Biochemist: The only proline in our target, a YcfA family protein, sits in a loop near lysines and an arginine.

The target reads: MVKSRRYRGNDIINSLTNKGFERKNSHHIKLILKIDGKKTPIRTKISHSDRTTEISDNIIKKIARQLSFVNSDNKIDWDSFGRFIECSMSYEEYVGYLKDRGVI

The starting minibinder reads: NAEEVSEDEQDNTEYLKSFAEAMKKGMERLAAAPERGSPEEQEELYHRYRWNLRNYYMNFRERMEDFRERMRKARRRRSSSSSSSSSSASEQQ

Predicted structure:
């Protein structure tokens, strides 16, 4: 009954690049969070074929984990991830989220 | 192709540096915690550090598996090409 979250690759790319992620185009589109000019281990990638298509559930779960939207029970924090991708979470809020969890 | 493999090697090196820095930062935070917080706050910080380390480790394993697969593909292409250009059945043994 819960809701497949439907995101296209471009939705994720656009959200991340608006929130301090550096985009690097290669055989995949690589997205790397930078804080104060320094690259962090918060990284994900999107295949070029997924840019305009709906990303599968398995790949969305991988992206959410790579962006550190994981609770202490090892379940994905779908509400925060959704807010992040749908642009109701700012860069400063995301950095705060990561700091509160001890990720950075 | 060699360009793709070289780019992946550089990207993985950068990931490992970022991972090491994140681990160091987490350890520094843990080392400072007894001086500033209650035992409950220290335990929460430790719990979060362990879960984050696990998450980074799982992401690292995934990156290494992707890299190993690309290296295998690149070697198969070179091996196939080398086989093609210099091939005799006796040399394959």
């Amino acid at each position: 009954m819960v809701k497949s979250r439907r995101y296209r690759g471009n939705d994720i790319i656009n959200s991340l690049t608006n929130k301090g992620f550096e985009r690097k185009n290669s055989h995949h589109i690589k997205l790397i969070l930078k804080i104060d000019g320094k690259k962090t281990p918060i990284r994900t990638k999107i295949s070029h074929s997924d840019r305009t298509t709906e990303i599968s559930d398995n790949i969305i779960k991988k992206i959410a984990r790579q962006l550190s939207f994981v609770n202490s029970d090892n379940k994905i924090d779908w509400d925060s991830f959704g807010r992040f991708i749908e642009c109701s979470m700012s860069y400063e809020e995301y950095v705060g989220y990561l700091k509160d969890r001890g990720v950075i | 192709n060699a360009e793709e493999v070289s780019e992946d090697e550089q990207d993985n090196t950068e990931y490992l540096k970022s991972f090491a820095e994140a681990m160091k930062k987490g350890m520094e935070r843990l080392a400072a915690a007894p001086e500033r917080g209650s035992p409950e706050e220290q335990e929460e910080l430790y719990h979060r550090y362990r879960w984050n380390l696990r998450n980074y480790y799982m992401n690292f394993r995934e990156r290494m598996e992707d890299f190993r697969e690309r290296m295998r593909k690149a070697r198969r292409r070179r091996s196939s090409s080398s086989s093609s250009s210099s091939s005799s059945a006796s040399e394959q043994q």

Structural biologist: Every structure and change in binding here is predicted, not measured. Each round's replacements go into the best binder so far, the incumbent.

Biochemist: What do E to M at position 7 and E to F at 14, in helix 1, plus E to G at 62, in helix 2, do to the interaction?

Structural biologist: The start has no reliable pose, so the old contacts are unknown. The predicted interaction loosens, still with no dependable structure to explain why.

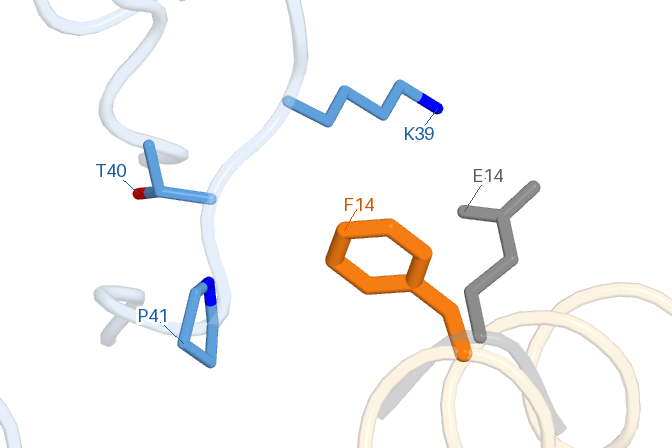
E to F at position 14 near target K39, T40 and P41, the old binder overlaid on the new pose, with the old side chain gray, the new orange and target residues blue. Dashes in these pictures mark polar contacts in a single prediction; the text follows the consensus of the predictions, so the two can differ.

Biochemist: E to K at position 21 and R to A at 29, in helix 1, with N to D at 59, in helix 2: keep or toss?

Structural biologist: Toss; predicted binding worsens. Neither design docks convincingly, leaving the cause open.

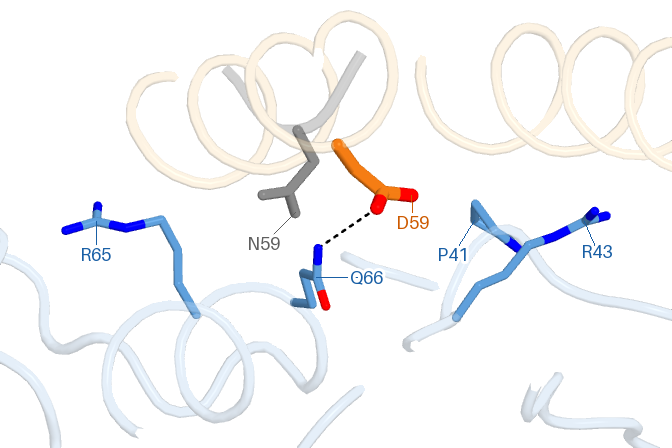
N to D at position 59, with target P41, R43, R65 and Q66.

Biochemist: Say we put N to Y at position 1, in a loop. Gain, loss or no real change?

Structural biologist: No real change is predicted, and placement stays uncertain. The start remains the incumbent.

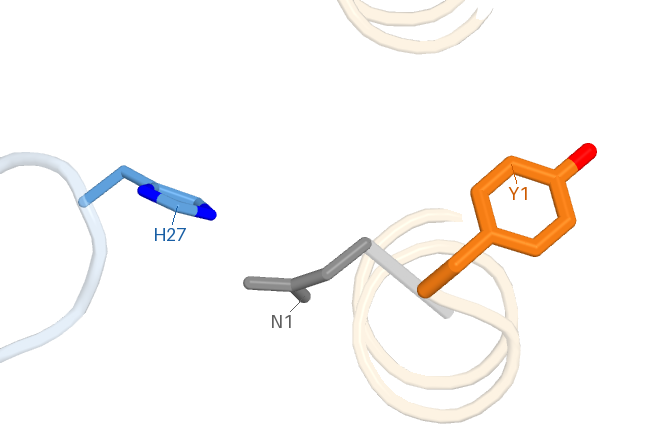
N to Y at position 1, with target H27.

Biochemist: What does R to Y at position 48, in helix 2, do to affinity?

Structural biologist: It raises predicted affinity, giving a new incumbent. A credible pose appears, with Y48 against target N71, S72 and R101 and hydrogen-bonded to the S72 backbone. Removing a positive charge beside R101 probably helps, as may the ring's broad surface.

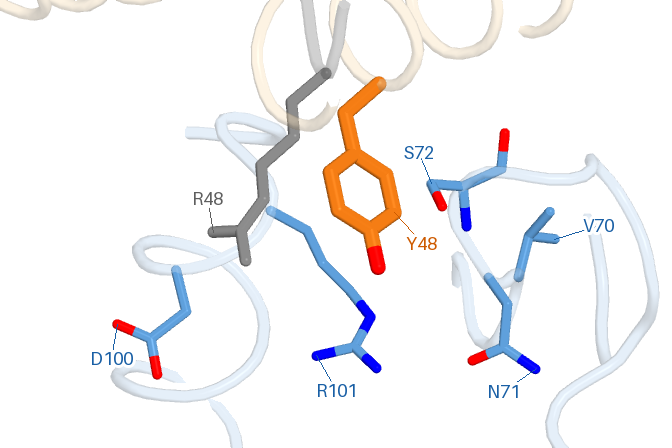
R to Y at position 48, with target N71, S72 and R101.

Biochemist: Take D to R at position 8 and D to L at 11, in helix 1, with N to L at 52, in helix 2. Worse than the incumbent?

Structural biologist: D8 grazes target K30, D11 forms salt bridges with target K30 and R43, and N52 hydrogen-bonds to the target backbone at R101 and G102. Yes, predicted binding is far worse, and the pose becomes unreliable. Leucine can supply neither salt bridges nor side-chain hydrogen bonds, a plausible cause.

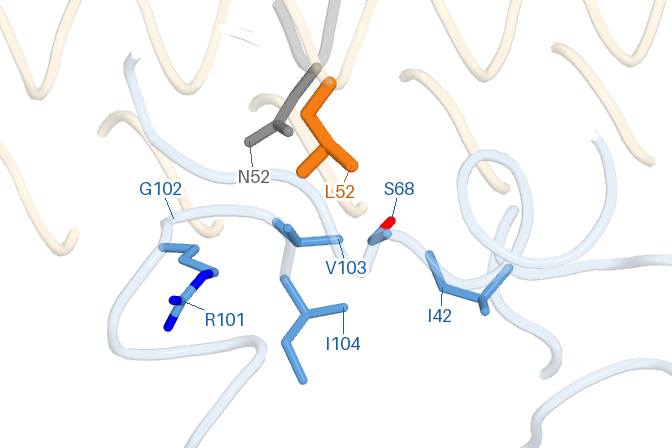
N to L at position 52, overlaid on the earlier pose, with target R101, G102 and V103.

Biochemist: How does Y to F at position 15, in helix 1, with R to K at 29 and W to V at 51, in helix 2, stack up?

Structural biologist: Y15 lies against target P41 and R43. R29 bonds to the target's K99 backbone, and W51 to its S72 backbone while touching N74. The variant is predicted ahead and becomes the incumbent.

F15 keeps those partners, K29 adds a backbone bond to target I104, and V51 nestles against target V70, S72 and N74. Elsewhere, N55 gains packing with target R65, N59 bonds to the target's R43 backbone, D11 trades target R43 for K24, and Y48 loses its backbone bond. Compact valine may let helix 2 settle better, but no replacement earns sole credit.

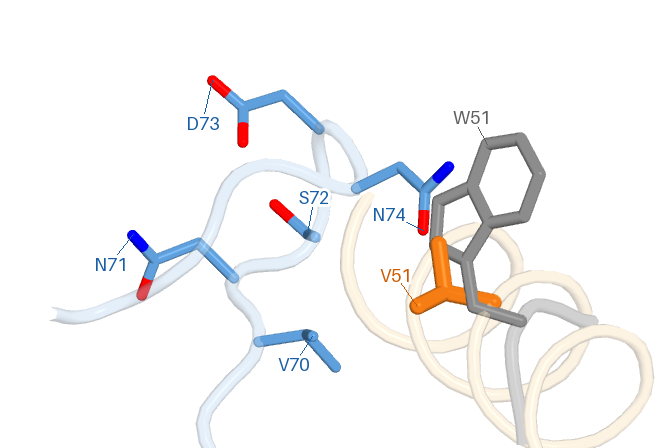
W to V at position 51, with target V70, S72 and N74.

Biochemist: What happens to the interaction with F to Q at position 15 and F to V at 19, in helix 1, plus V to Q at 51?

Structural biologist: F15 covers target P41 and R43, F19 brushes that proline, and V51 meets target V70, S72 and N74. The modelled interaction loosens greatly. Q15 loses the proline, and Q51 loses target V70 despite bonding to the N71 and N74 backbone. Those bonds apparently cannot repay the lost nonpolar packing.

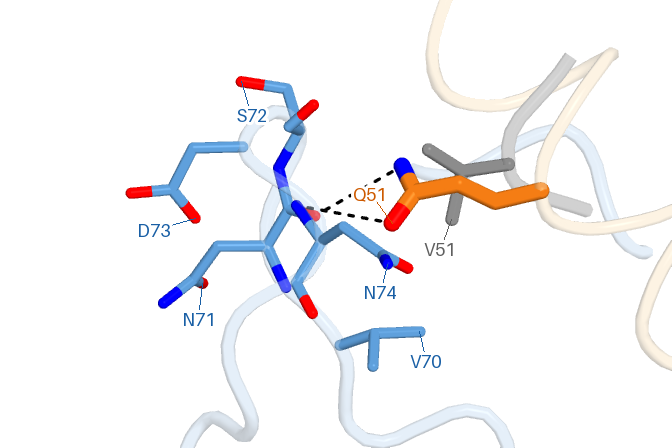
V to Q at position 51, with target V70, N71, S72 and N74.

Biochemist: Keep or toss S to R at position 18, in helix 1, with N to D at 52 and D to E at 66, in helix 2?

Structural biologist: S18 sits against target T40 and P41 and bonds to R43. N52 holds the target backbone, and D66 pairs with target K45. Toss; predicted binding is far worse, with no trustworthy pose. Arginine may crowd a positive patch, and aspartate lacks asparagine's hydrogen-bond donor.

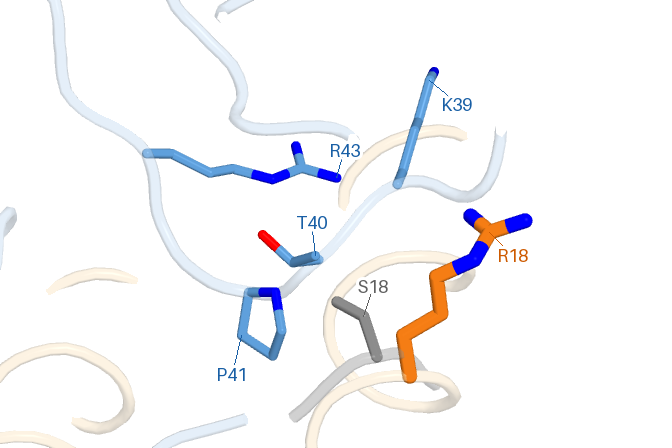
S to R at position 18, with target T40, P41 and R43.

Biochemist: Suppose helix 2 gets R to Q at position 54, D to M at 66 and R to F at 70. Gain, loss or neither?

Structural biologist: R54 skims target N74, D66 bridges to target K45, and R70 hydrogen-bonds to target H27. A large predicted loss. Docking becomes uncertain, perhaps because nonpolar side chains cannot maintain the latter two links.

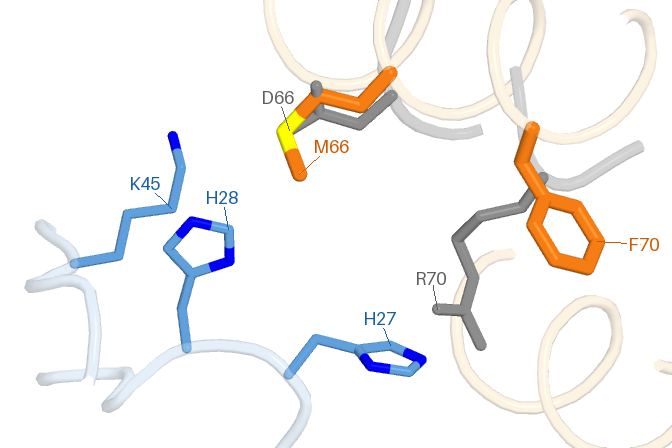
D to M at position 66 and R to F at 70, with target H27, H28 and K45.

Biochemist: How does affinity respond to S to D at position 18, F to E at 19 and Y to F at 48?

Structural biologist: S18 and, lightly, F19 touch target P41, while Y48 now hydrogen-bonds to target R101. Predicted affinity drops steeply. The binder shifts, and D18 gains a salt bridge with target R43 but leaves T40 and P41. F48 keeps its packing without the bond. Acids may suit the proline's surface poorly.

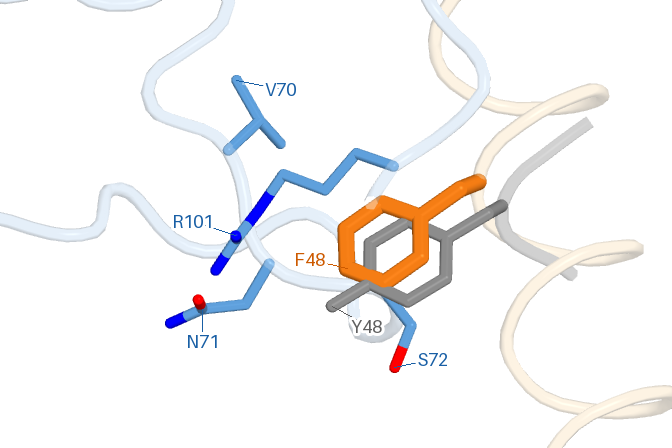
Y to F at position 48, with target N71, S72 and R101.

Biochemist: Is D to N at position 11, F to Y at 15 and Y to F at 48 worse than the incumbent?

Structural biologist: D11 pairs with target K24 and K30, and both rings sit as before. Yes, far worse in the prediction, without a settled pose. Losing the charge could matter, as could either hydroxyl change, although Y15 allows a pose in an earlier incumbent.

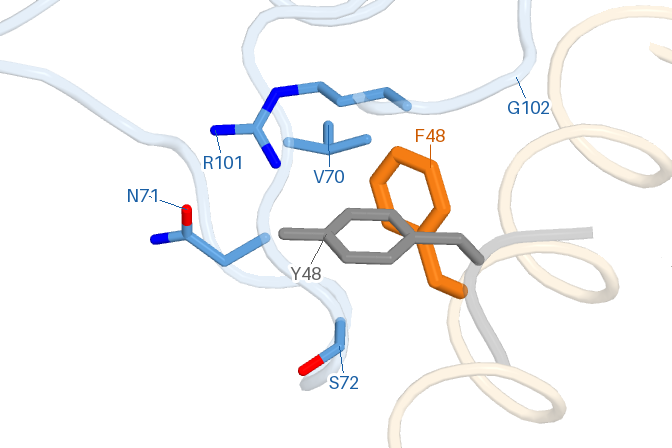
Y to F at position 48, with target S72, R101 and G102.

Biochemist: How does E to Y at position 14, V to L at 51 and N to Q at 55, in helix 2, compare?

Structural biologist: E14 pairs with target K39, V51 adjoins target V70, and N55 bonds to the target's R65 backbone. Far behind on computed binding, with no clear placement. A charge disappears, and the longer side chains may overfill their spaces.

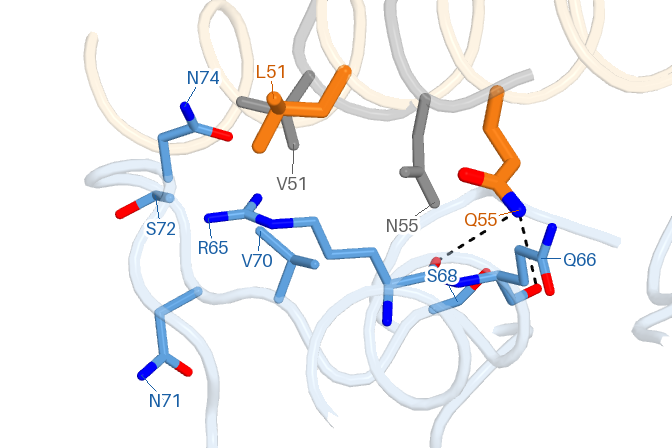
N to Q at position 55 and V to L at 51, with target R65, V70 and N74.

Biochemist: What do E to Q at position 21, V to A at 51 and N to W at 59 do to the interaction?

Structural biologist: E21 bridges to target K38, V51 fits the target's V70 loop, and N59 touches target Q66 and the R43 backbone. The predicted interaction loosens sharply, leaving no reliable contacts. Lost charge, an undersized alanine or a bulky tryptophan could each contribute.

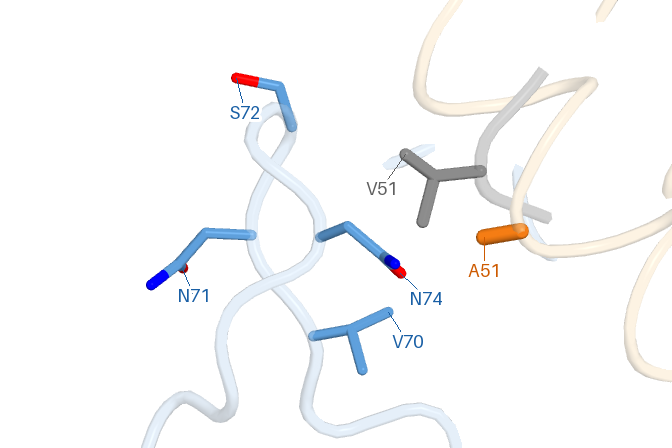
V to A at position 51, overlaid on the earlier pose, with target V70, S72 and N74.

Biochemist: S to A at position 18, Y to F at 48 and R to D at 63, in helix 2: keep or toss?

Structural biologist: S18 and Y48 hydrogen-bond to target R43 and R101 respectively, and R63 lies against the like-charged target R43. Toss; predicted binding is far worse. D63 gains salt bridges with target R43 and K45, but both hydroxyl bonds vanish, and N52 and N55 lose backbone bonds to target R101 and R65. These losses seem to outweigh better charge matching.

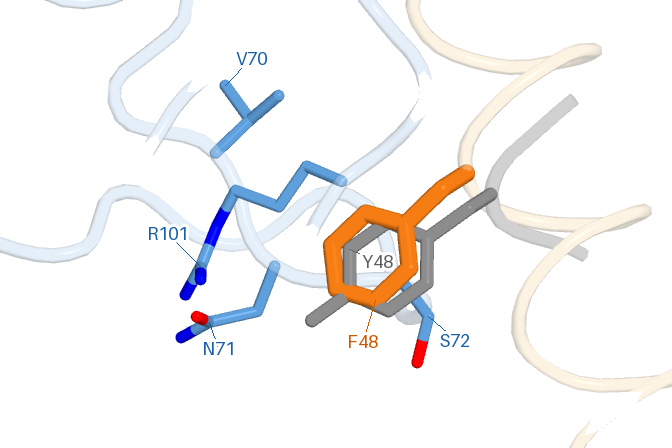
Y to F at position 48, with target V70, N71, S72 and R101.

Biochemist: Say we introduce S to D at position 18, plus Y to K at 56 and E to P at 62, in helix 2. Gain, loss or neither?

Structural biologist: S18 adjoins the target's proline. Y56 rests on target P41 and I42 and bonds to the V103 backbone, while E62 engages target K45, K62 and Q66. A large predicted loss, with no convincing pose. Proline probably disrupts the helix, and lysine puts a charge where a ring packs.

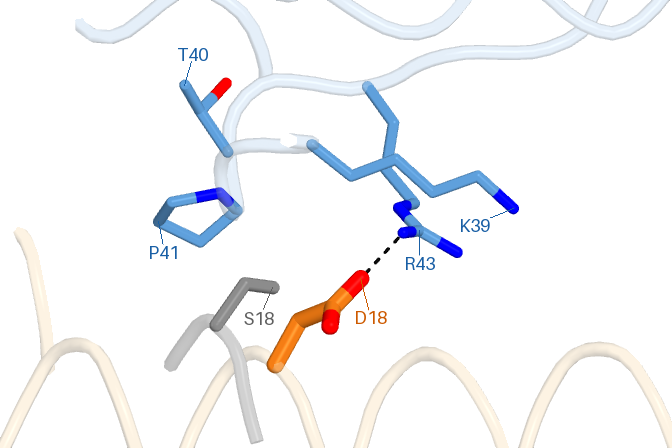
S to D at position 18, with target T40, P41 and R43.

Biochemist: What happens to affinity with E to N at position 4, in helix 1, plus H to K at 47 and E to N at 62, in helix 2?

Structural biologist: E4 has no lasting contact, H47 grazes target S72, and E62 forms salt bridges with target K45 and K62. Predicted affinity rises, making this the incumbent. K47 leans on target S72, which also gains a hydrogen bond from binder E44. Neither new asparagine makes steady contact, and N59 loses its backbone bond. The added contacts may help, but they don't fully explain a gain that sacrifices salt bridges.

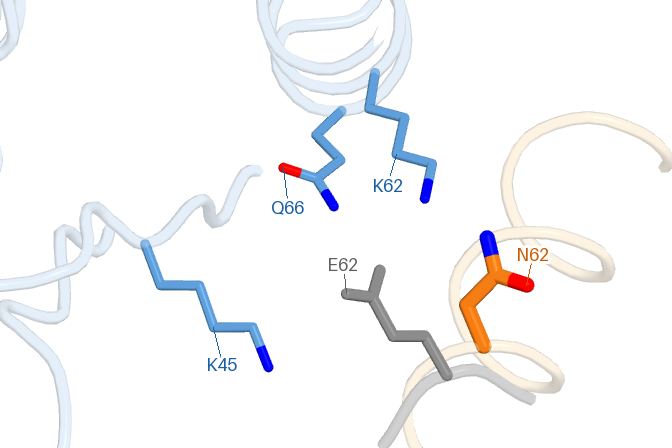
E to N at position 62, with target K45, K62 and Q66.

Biochemist: Where does L to G at position 16, in helix 1, with S to A at 18 and N to S at 59, stand?

Structural biologist: L16 has no persistent target partner, S18 meets target T40 and P41, and N59 meets target Q66. Far behind the incumbent, by prediction. A18 retains its packing, but S59 loses contact, N55 releases target R65, and Y56 leaves target I42. Glycine may destabilize the helix, and serine may be too short at 59.

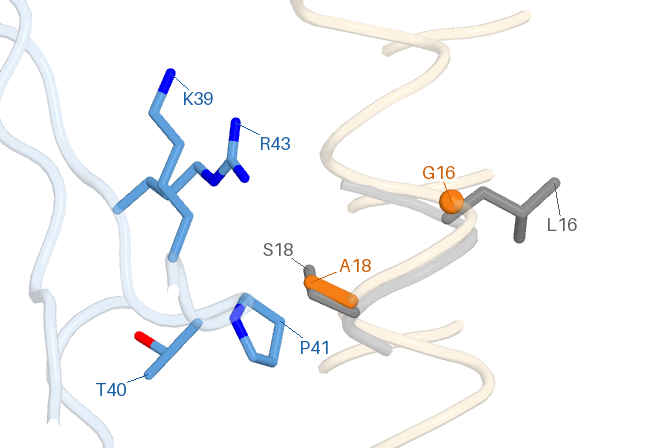
S to A at position 18 and L to G at 16, with target T40, P41 and R43.

Biochemist: What does K to F at position 25, in helix 1, do to the interaction?

Structural biologist: K25 only just reaches target I104. The predicted interaction loosens greatly. F25 presses against that isoleucine, but F15 loses target P41, S18 loses target T40, and K29 loses its bond to target K99. The ring likely pries its neighbours away.

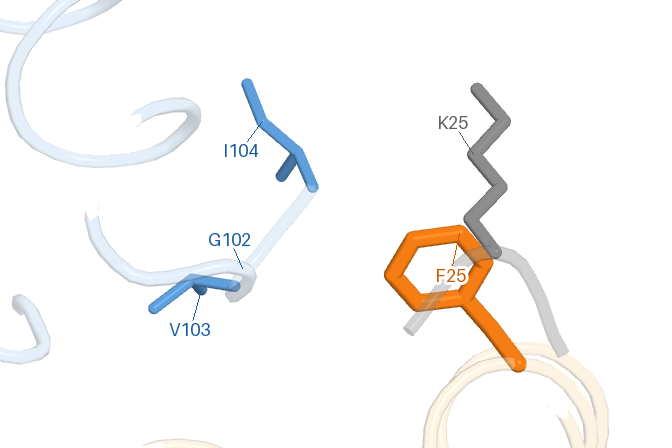
K to F at position 25, with target G102, V103 and I104.

Biochemist: Which design comes out best overall?

Structural biologist: The incumbent from round 16, confidently placed and predicted to bind far better than the start: NAENVSEDEQDNTEFLKSFAEAMKKGMEKLAAAPERGSPEEQEELYKYYRVNLRNYYMNFRNRMEDFRERMRKARRRRSSSSSSSSSSASEQQ

It carries N4, F15, K29, K47, Y48, V51 and N62.

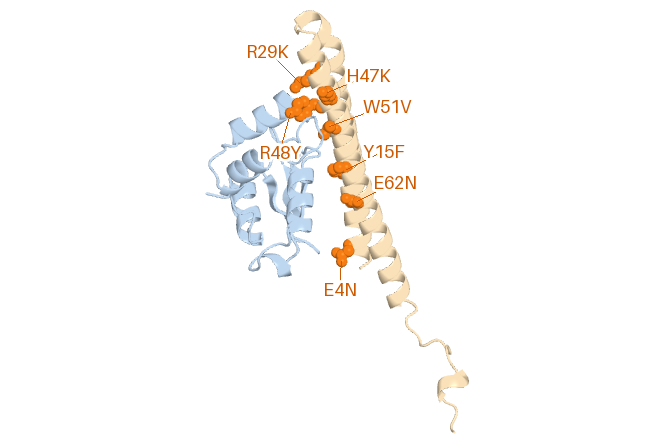
The whole final complex, target pale blue and binder pale orange, with side chains that differ from the start as orange spheres.

Biochemist: So what does this target want from a binder?

Structural biologist: The predictions favor tyrosine at 48 against target N71, S72 and R101, the only improvement isolated by a single replacement. Less directly, they favor compact V51 beside target V70, aromatic F15 and Y56 with small S18 around target P41, and the amides of N52 and N55 bonding to target backbone. Around that core, they favor acids at binder positions 7, 8, 11, 14, 21 and 66, facing the target's lysines.

They disfavor phenylalanine at 25, and combinations that put a charge at 18, neutralize those acids or bring glycine or proline into a helix. In these models, a new contact is worth little when it displaces the surrounding packing and backbone bonds.